Mutating a helical minibinder against a bacterial glutathione peroxidase

The target is a bacterial glutathione peroxidase, from a family of enzymes that reduce peroxides. The site is a patch made mostly of loops, and the binder is an 82-residue miniprotein that lays its second and third helices across it.

Target sequence: MTRVYDFEAQTIQGKTVSLKEFEGKAMLIVNTASACGFTPQFAGLEDLHKEYGDRGLVVLGFPCNQFGAQDSGSNDEISSFCQLNYGVSFPMMAKIEVNGSDAHPLYQWLVKEAPGLLGTKAIKWNFTKFLIGKDGQVLKRYAPTDTPASLAKDIEAALA

Starting binder: QSMAEYFDEIIEITNRLKEKAGEDVAYDLQFFINKFEKLKTSDDKAKIRKILDQAYDFHVELAGMSDEDAEKFEYLKRKILQ

Co-folded model of the target and the binder:
């Protein structure tokens, strides 16, 4: 059975990490953009990181340029943006694709495990969220309009 | 009816959604309006299809586009892409 820990990702600094490093923790995986209407959600994601980080939640941000080209900067520019404007301290990963033949293997798995509305699997916009349980399985997918704060009850349950 | 006129109808739908949207959704609806304006003079059918497909999904799933307007949007998309 495939779990989130079977995947690797590159950090925004260029280091390859295995997601097995987060084994036993809940995870919130989000595709992000720096020039999107939902970009202020970085603040809410940081709030979740600060509230739940010591209780076993890992927040992972994956920059993606596929939705309106709203994250066209380099990894260094994106990293500087997140830190300077939103004080982001949760791990940011290197920019990836989330849809199509070149989609990162993690996202190919995520959309298969938790399809979106009307049974469609593709990611539809920036700030789509996936909650991963402590056993490494996908629990739920959230739309961009689901604010980070609105996930708190589900995060509490995943951490229980 | 011209491609530009079909885009004008899509822009009207998008503006009605924008008037009722919260700030985050309205920002991205304006982004689509700006894209549609530029596409009126484009001959790149692949780019037009990509943007129209993204806009349709956004309008339906995030902006609360009605079933009636969704059917109209699909019709306009087909006319633009002929």

On the target, the patch includes Cys36, Gly37, the helical residue Phe38, the stretch from Gln66 to Gln70, Lys124, Trp125, Pro144 and Thr145. The binder initially meets it with Asp24, Val25, Tyr27, Asp28, Phe31 and Phe32 from helix 2, and Gln54, Asp57, Phe58, Glu61 and Leu62 from helix 3.

All structures and effects here come from comparing computed models of the complex, and none has been measured. Each candidate is made from, and judged against, the template, meaning the leading design at that point.

1. Asp28Glu with Phe58Tyr makes binding much less likely, by the model. In the starting design, Asp28 hydrogen-bonds to the target's Gly37 backbone and to its Gln70 and Trp125, while Phe58 lies against target Phe38 and Trp125. The candidate cannot be placed reliably, so its contacts are unknown. Glutamate's extra methylene could push the carboxylate out of register, although the tyrosine hydroxyl may also be hard to accommodate.

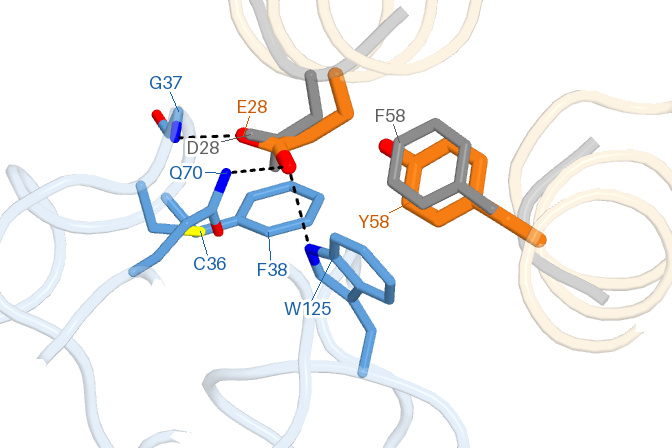
Asp28Glu and Phe58Tyr near target Gly37, Phe38, Gln70 and Trp125, with old side chains gray, new ones orange and target residues blue. In every panel, a dashed line is a polar contact in that particular model; some don't hold up in repeat predictions, and the text doesn't count them.

2. Phe31Ser and Leu62His together are predicted to weaken binding greatly. Phe31 rests on target Gly68, and Leu62 touches target Trp125, Pro144 and Thr145. Both mutations trade a hydrophobic side chain for a polar one, which may be why no convincing complex emerges.

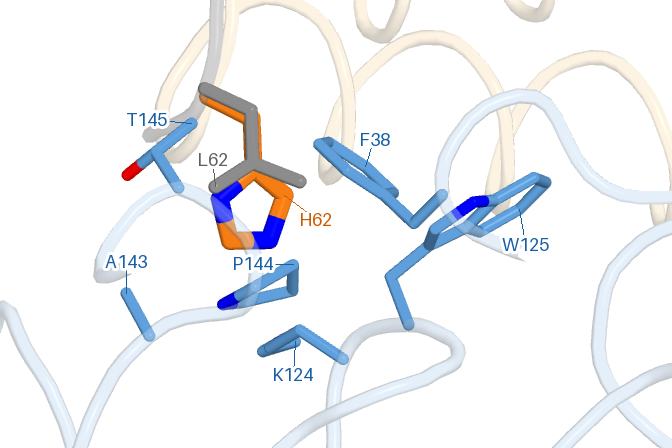
Leu62His beside target Phe38, Trp125, Pro144 and Thr145.

3. With Tyr27Asn and Leu62Trp, predicted binding is far weaker, and the binder's position is uncertain. Asparagine lacks the ring that Tyr27 lays over target Cys36 and Gly37. Tryptophan keeps position 62 largely hydrophobic, but may be too bulky for the space beside target Trp125 and Pro144.

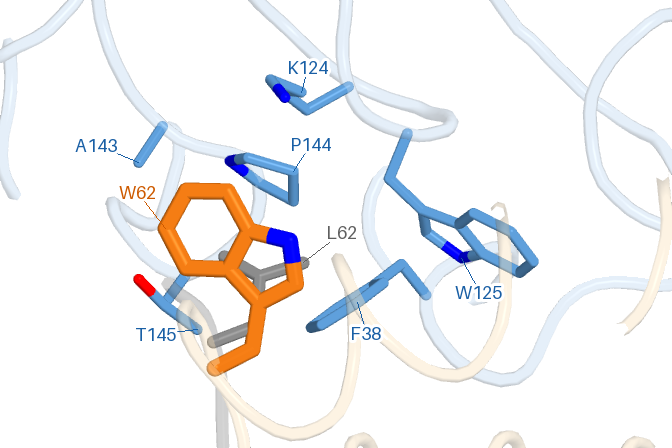
Leu62Trp with target Phe38, Trp125, Pro144 and Thr145.

4. Phe31Met with Leu62Val is predicted to strengthen binding, and this candidate becomes the template. Met31 keeps the contact with target Gly68 and also reaches Trp125. Val62 holds on to target Pro144, exchanging Trp125 and Thr145 for Phe38. Elsewhere, the binder's Gln54 gains target Phe67 and Trp125, and its Lys35 meets Gly68, while its Phe58 leaves Phe38. A flexible methionine and a compact valine perhaps let the helices settle better, though their contributions cannot be separated.

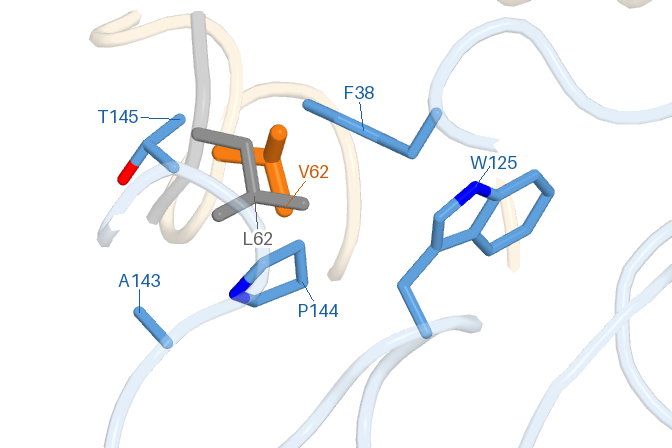
Leu62Val among target Phe38, Trp125, Pro144 and Thr145.

5. Asp24Met and Phe58Val leave the binder less likely to bind in the model, so the template stands. Met24 retains the aspartate's contacts with target Gly37 and Phe38 and extends to Pro40 and Gln41. Val58 still touches target Trp125. The binder's Glu61 picks up target Leu117, but its Gln54 loses Phe67. The wider footprint brings no net benefit, possibly because valine covers the tryptophan less well than a ring does.

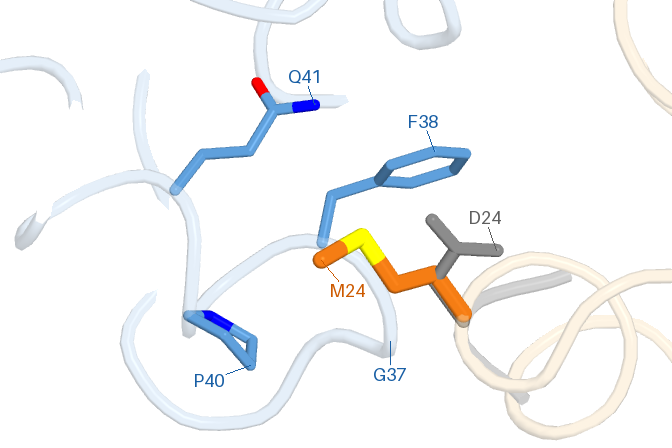
Asp24Met alongside target Gly37, Phe38, Pro40 and Gln41.

6. Lys35Leu with Phe58His makes binding more likely, by the model, and both mutations pass into the new template. Leu35 gives up the lysine's contact with target Gly68 and finds no lasting partner. His58 stays against target Trp125, which regains the binder's Val62 and loses its Met31. Histidine offers a smaller, more polar ring, and leucine may help stabilize helix 2, but the contacts alone do not explain the gain.

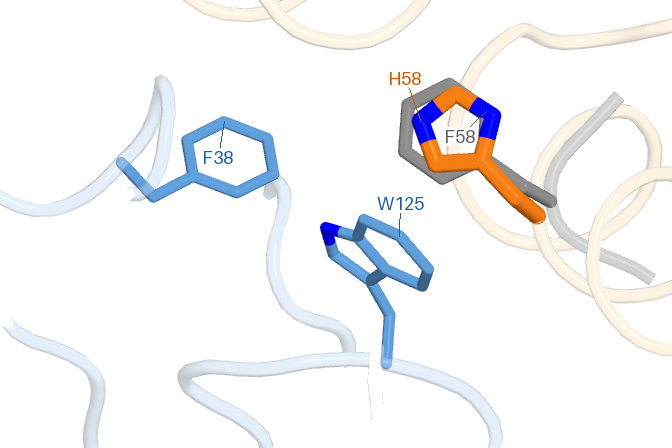
Phe58His next to target Phe38 and Trp125.

7. Phe32Met and Glu61Ile are predicted to weaken binding sharply. Met32 touches target Trp125 as the phenylalanine did. Ile61 keeps target Lys124 but drops the contact that the template's Glu61 makes with Pro144, and the binder's Met31 leaves target Gly68. Removing an aromatic ring beside the tryptophan, or a negative charge beside the lysine, could each account for the loss.

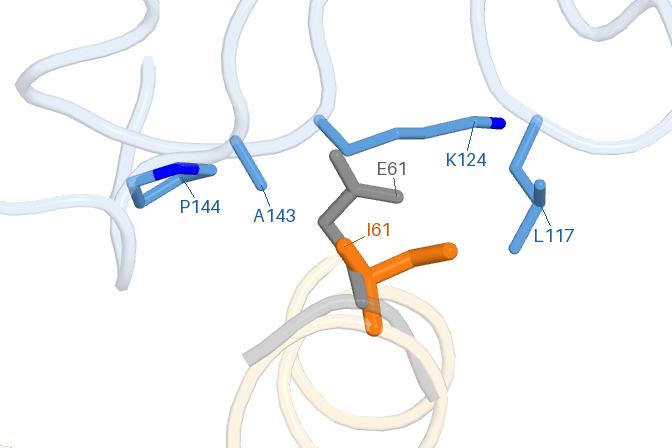
Glu61Ile near target Leu117, Lys124 and Pro144.

8. Combining Val25Ile with Gln54Arg brings a large fall in predicted binding. Ile25 simply maintains the contact with target Phe38. In the template, Gln54 hydrogen-bonds to the target backbone at Gln66 and Gly68 and lies against Phe67 and Trp125, whereas Arg54 keeps only the bond to Gln66. The binder's Met31 regains target Trp125, without making up the difference. Arginine is the likelier cause, since it seems too long to fit where the amide does.

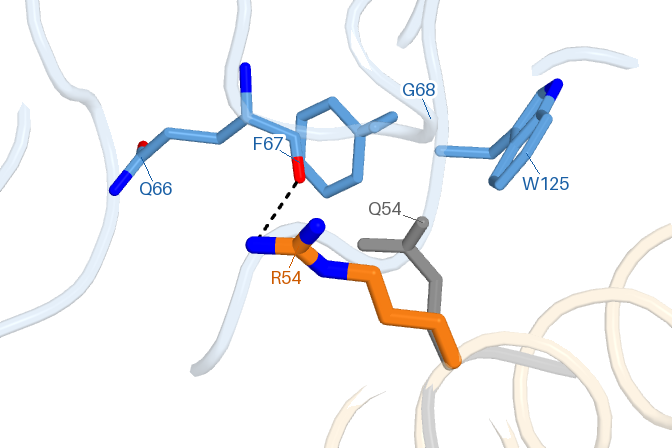
Gln54Arg by target Gln66, Phe67, Gly68 and Trp125.

9. The candidate carrying Tyr27Phe and Glu61Arg is much less likely to bind, according to the model, which finds no dependable placement for it. Phenylalanine preserves the ring that covers target Cys36 and Gly37, removing only the hydroxyl. Arginine reverses the charge next to target Lys124, so repulsion is plausible, though a role for the hydroxyl cannot be excluded.

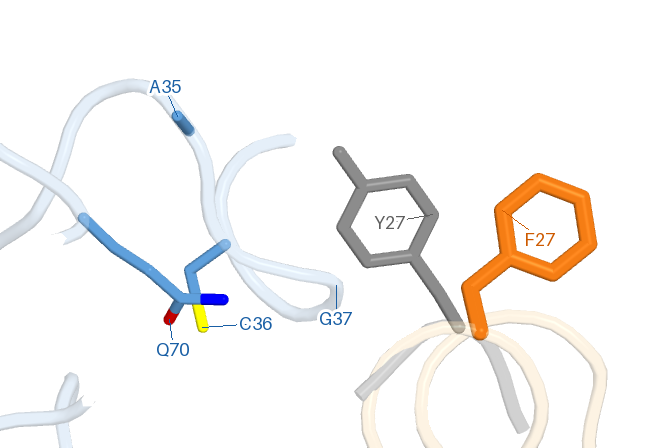
Tyr27Phe, superimposed on the template's pose, with target Ala35, Cys36, Gly37 and Gln70.

10. Asp28Gly paired with Gln54Phe is predicted to weaken binding severely, and the complex is poorly defined. Neither replacement can supply the side-chain hydrogen bonds that Asp28 makes to target Gly37, Gln70 and Trp125, or that Gln54 makes to target Gln66 and Gly68. Glycine may also loosen helix 2.

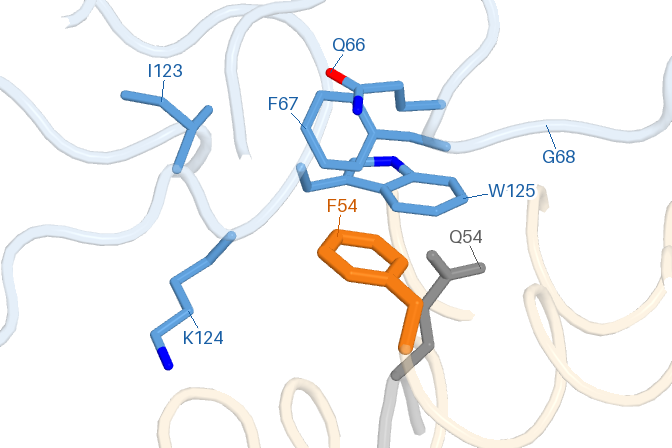
Gln54Phe with target Gln66, Phe67, Gly68 and Trp125.

11. For Tyr27His with His58Phe, the model expects much weaker binding. His27 still covers target Cys36 and Gly37, and even adds a hydrogen bond to the Gly37 backbone. Phe58, the original residue, remains against target Trp125, which gains the binder's Met31 and loses its Val62. This reverses the exchange seen in candidate 6 and hints that histidine at 58 matters, but the simultaneous loss of tyrosine prevents a firm conclusion. The contacts change too little to explain so large a drop.

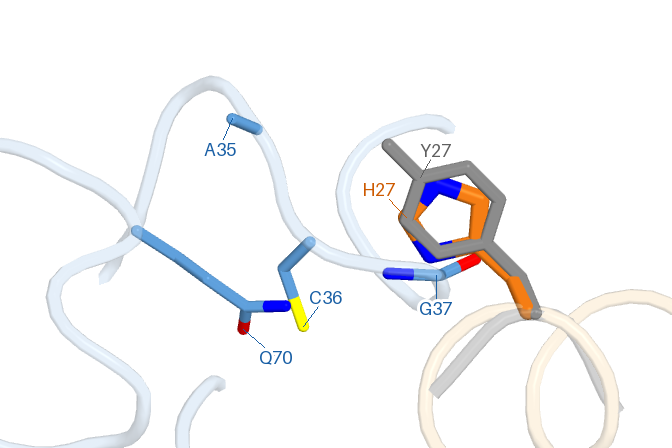
Tyr27His over target Ala35, Cys36, Gly37 and Gln70.

12. Asp24His and Asp28Glu make predicted binding far weaker, with no trustworthy arrangement of the two chains. Histidine replaces a small acid lying against target Gly37 and Phe38, and glutamate lengthens the side chain that bonds to target Gly37, Gln70 and Trp125. Asp28Glu is shared with candidate 1, which suggests that reach matters here even when charge is conserved.

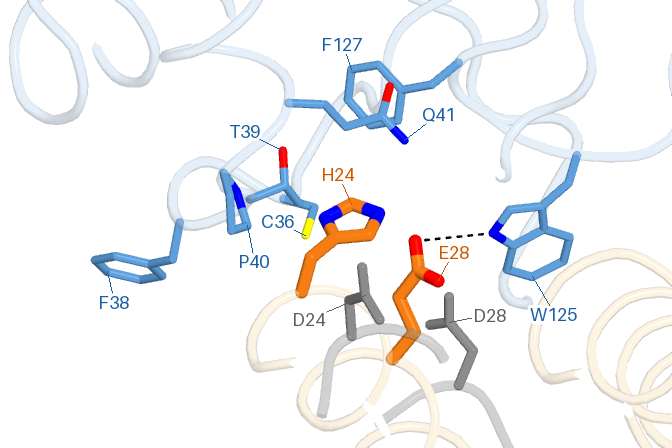
Asp28Glu and Asp24His near target Cys36, Phe38, Gln41 and Trp125.

13. Asp28Glu together with Gln54Arg leaves binding much less likely in the model. Both mutations lengthen residues that hydrogen-bond to the target backbone, Asp28 at Gly37 and Gln54 at Gln66 and Gly68. The complex remained defined with Arg54 in candidate 8 but does not here, which again casts suspicion on the glutamate.

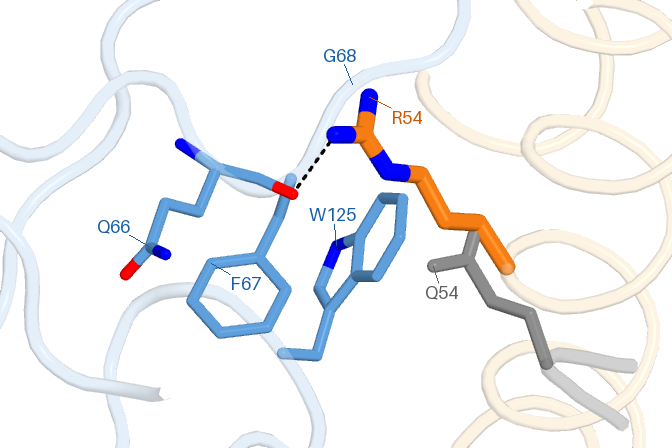
Gln54Arg beside target Gln66, Phe67, Gly68 and Trp125.

14. Phe32Leu with Glu61Val is predicted to weaken binding substantially. Leu32 no longer holds the phenylalanine's contact with target Trp125, and Val61 keeps target Lys124 but loses Pro144. The binder's Gln54 also comes away from target Phe67 and Trp125. As in candidate 7, aliphatic side chains appear to be poor substitutes for the ring, the acid or both.

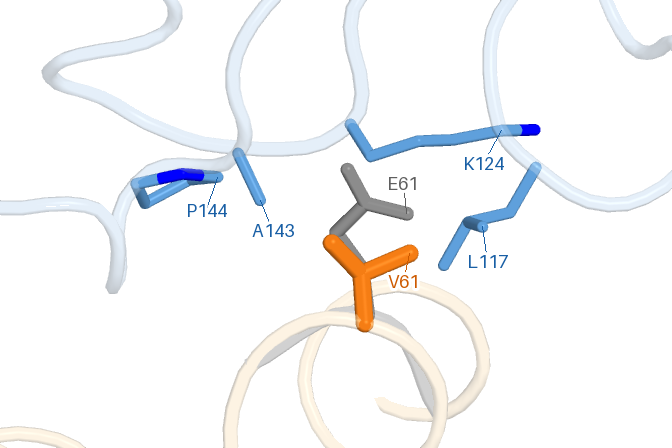
Glu61Val near target Leu117, Lys124 and Pro144.

15. With Glu61Asn and Val62Lys, the modelled chance of binding falls steeply, and the binder has no well-defined seat. Asparagine removes the negative charge beside target Lys124. Lysine brings a positive charge to where Val62 nestles among target Phe38, Trp125 and Pro144, a hydrophobic setting that probably suits it badly.

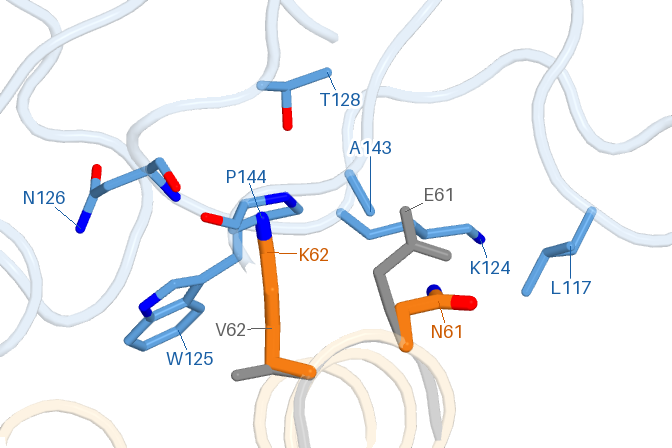
Val62Lys and Glu61Asn, superimposed on the template's pose, with target Lys124, Trp125 and Pro144.

The best design overall is candidate 6, which carries Phe31Met, Lys35Leu, Phe58His and Leu62Val. It is predicted to bind much more strongly than the starting design, and its interface is modelled with confidence.

Final binder: QSMAEYFDEIIEITNRLKEKAGEDVAYDLQMFINLFEKLKTSDDKAKIRKILDQAYDHHVEVAGMSDEDAEKFEYLKRKILQ

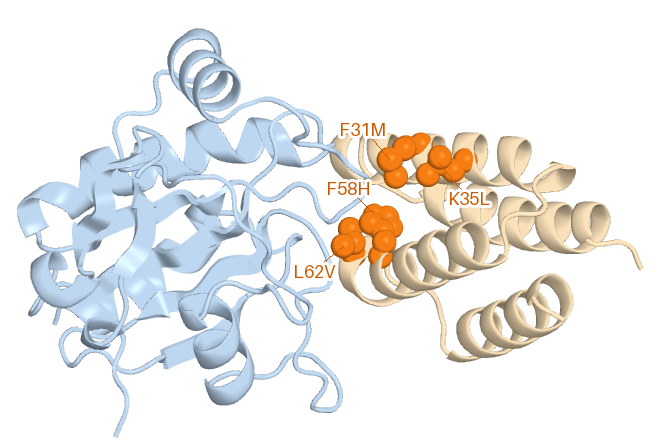
The final complex, with the target pale blue, the binder pale orange and side chains that differ from the start shown as orange spheres.

Because the mutations always come in pairs, preferences at single positions remain inferences. The predictions favor a binder that surrounds target Trp125 and anchors itself to the neighboring loops through Asp28 and Gln54. Those positions seem to need an acid and an amide of just that length, and every candidate altering either fares much worse.

Around the target's tryptophan, the favored binder residues are aromatic Phe32, the small ring of His58 and compact, hydrophobic Val62, with flexible Met31 nearby on target Gly68 and Gln70. Asp24, Val25 and Tyr27 cover the target from Cys36 to Phe38, while Leu35 makes no steady contact. Facing target Lys124, the predictions favor keeping Glu61, alongside Asp57, which forms a salt bridge with that lysine and is never varied.

The changes to avoid, by the model, are lengthening or removing the side chains at 28 and 54, replacing the rings at 27 and 32, losing the acid at 61, and putting a bulky or charged residue at 62. An added contact or hydrogen bond is not enough by itself to improve predicted binding.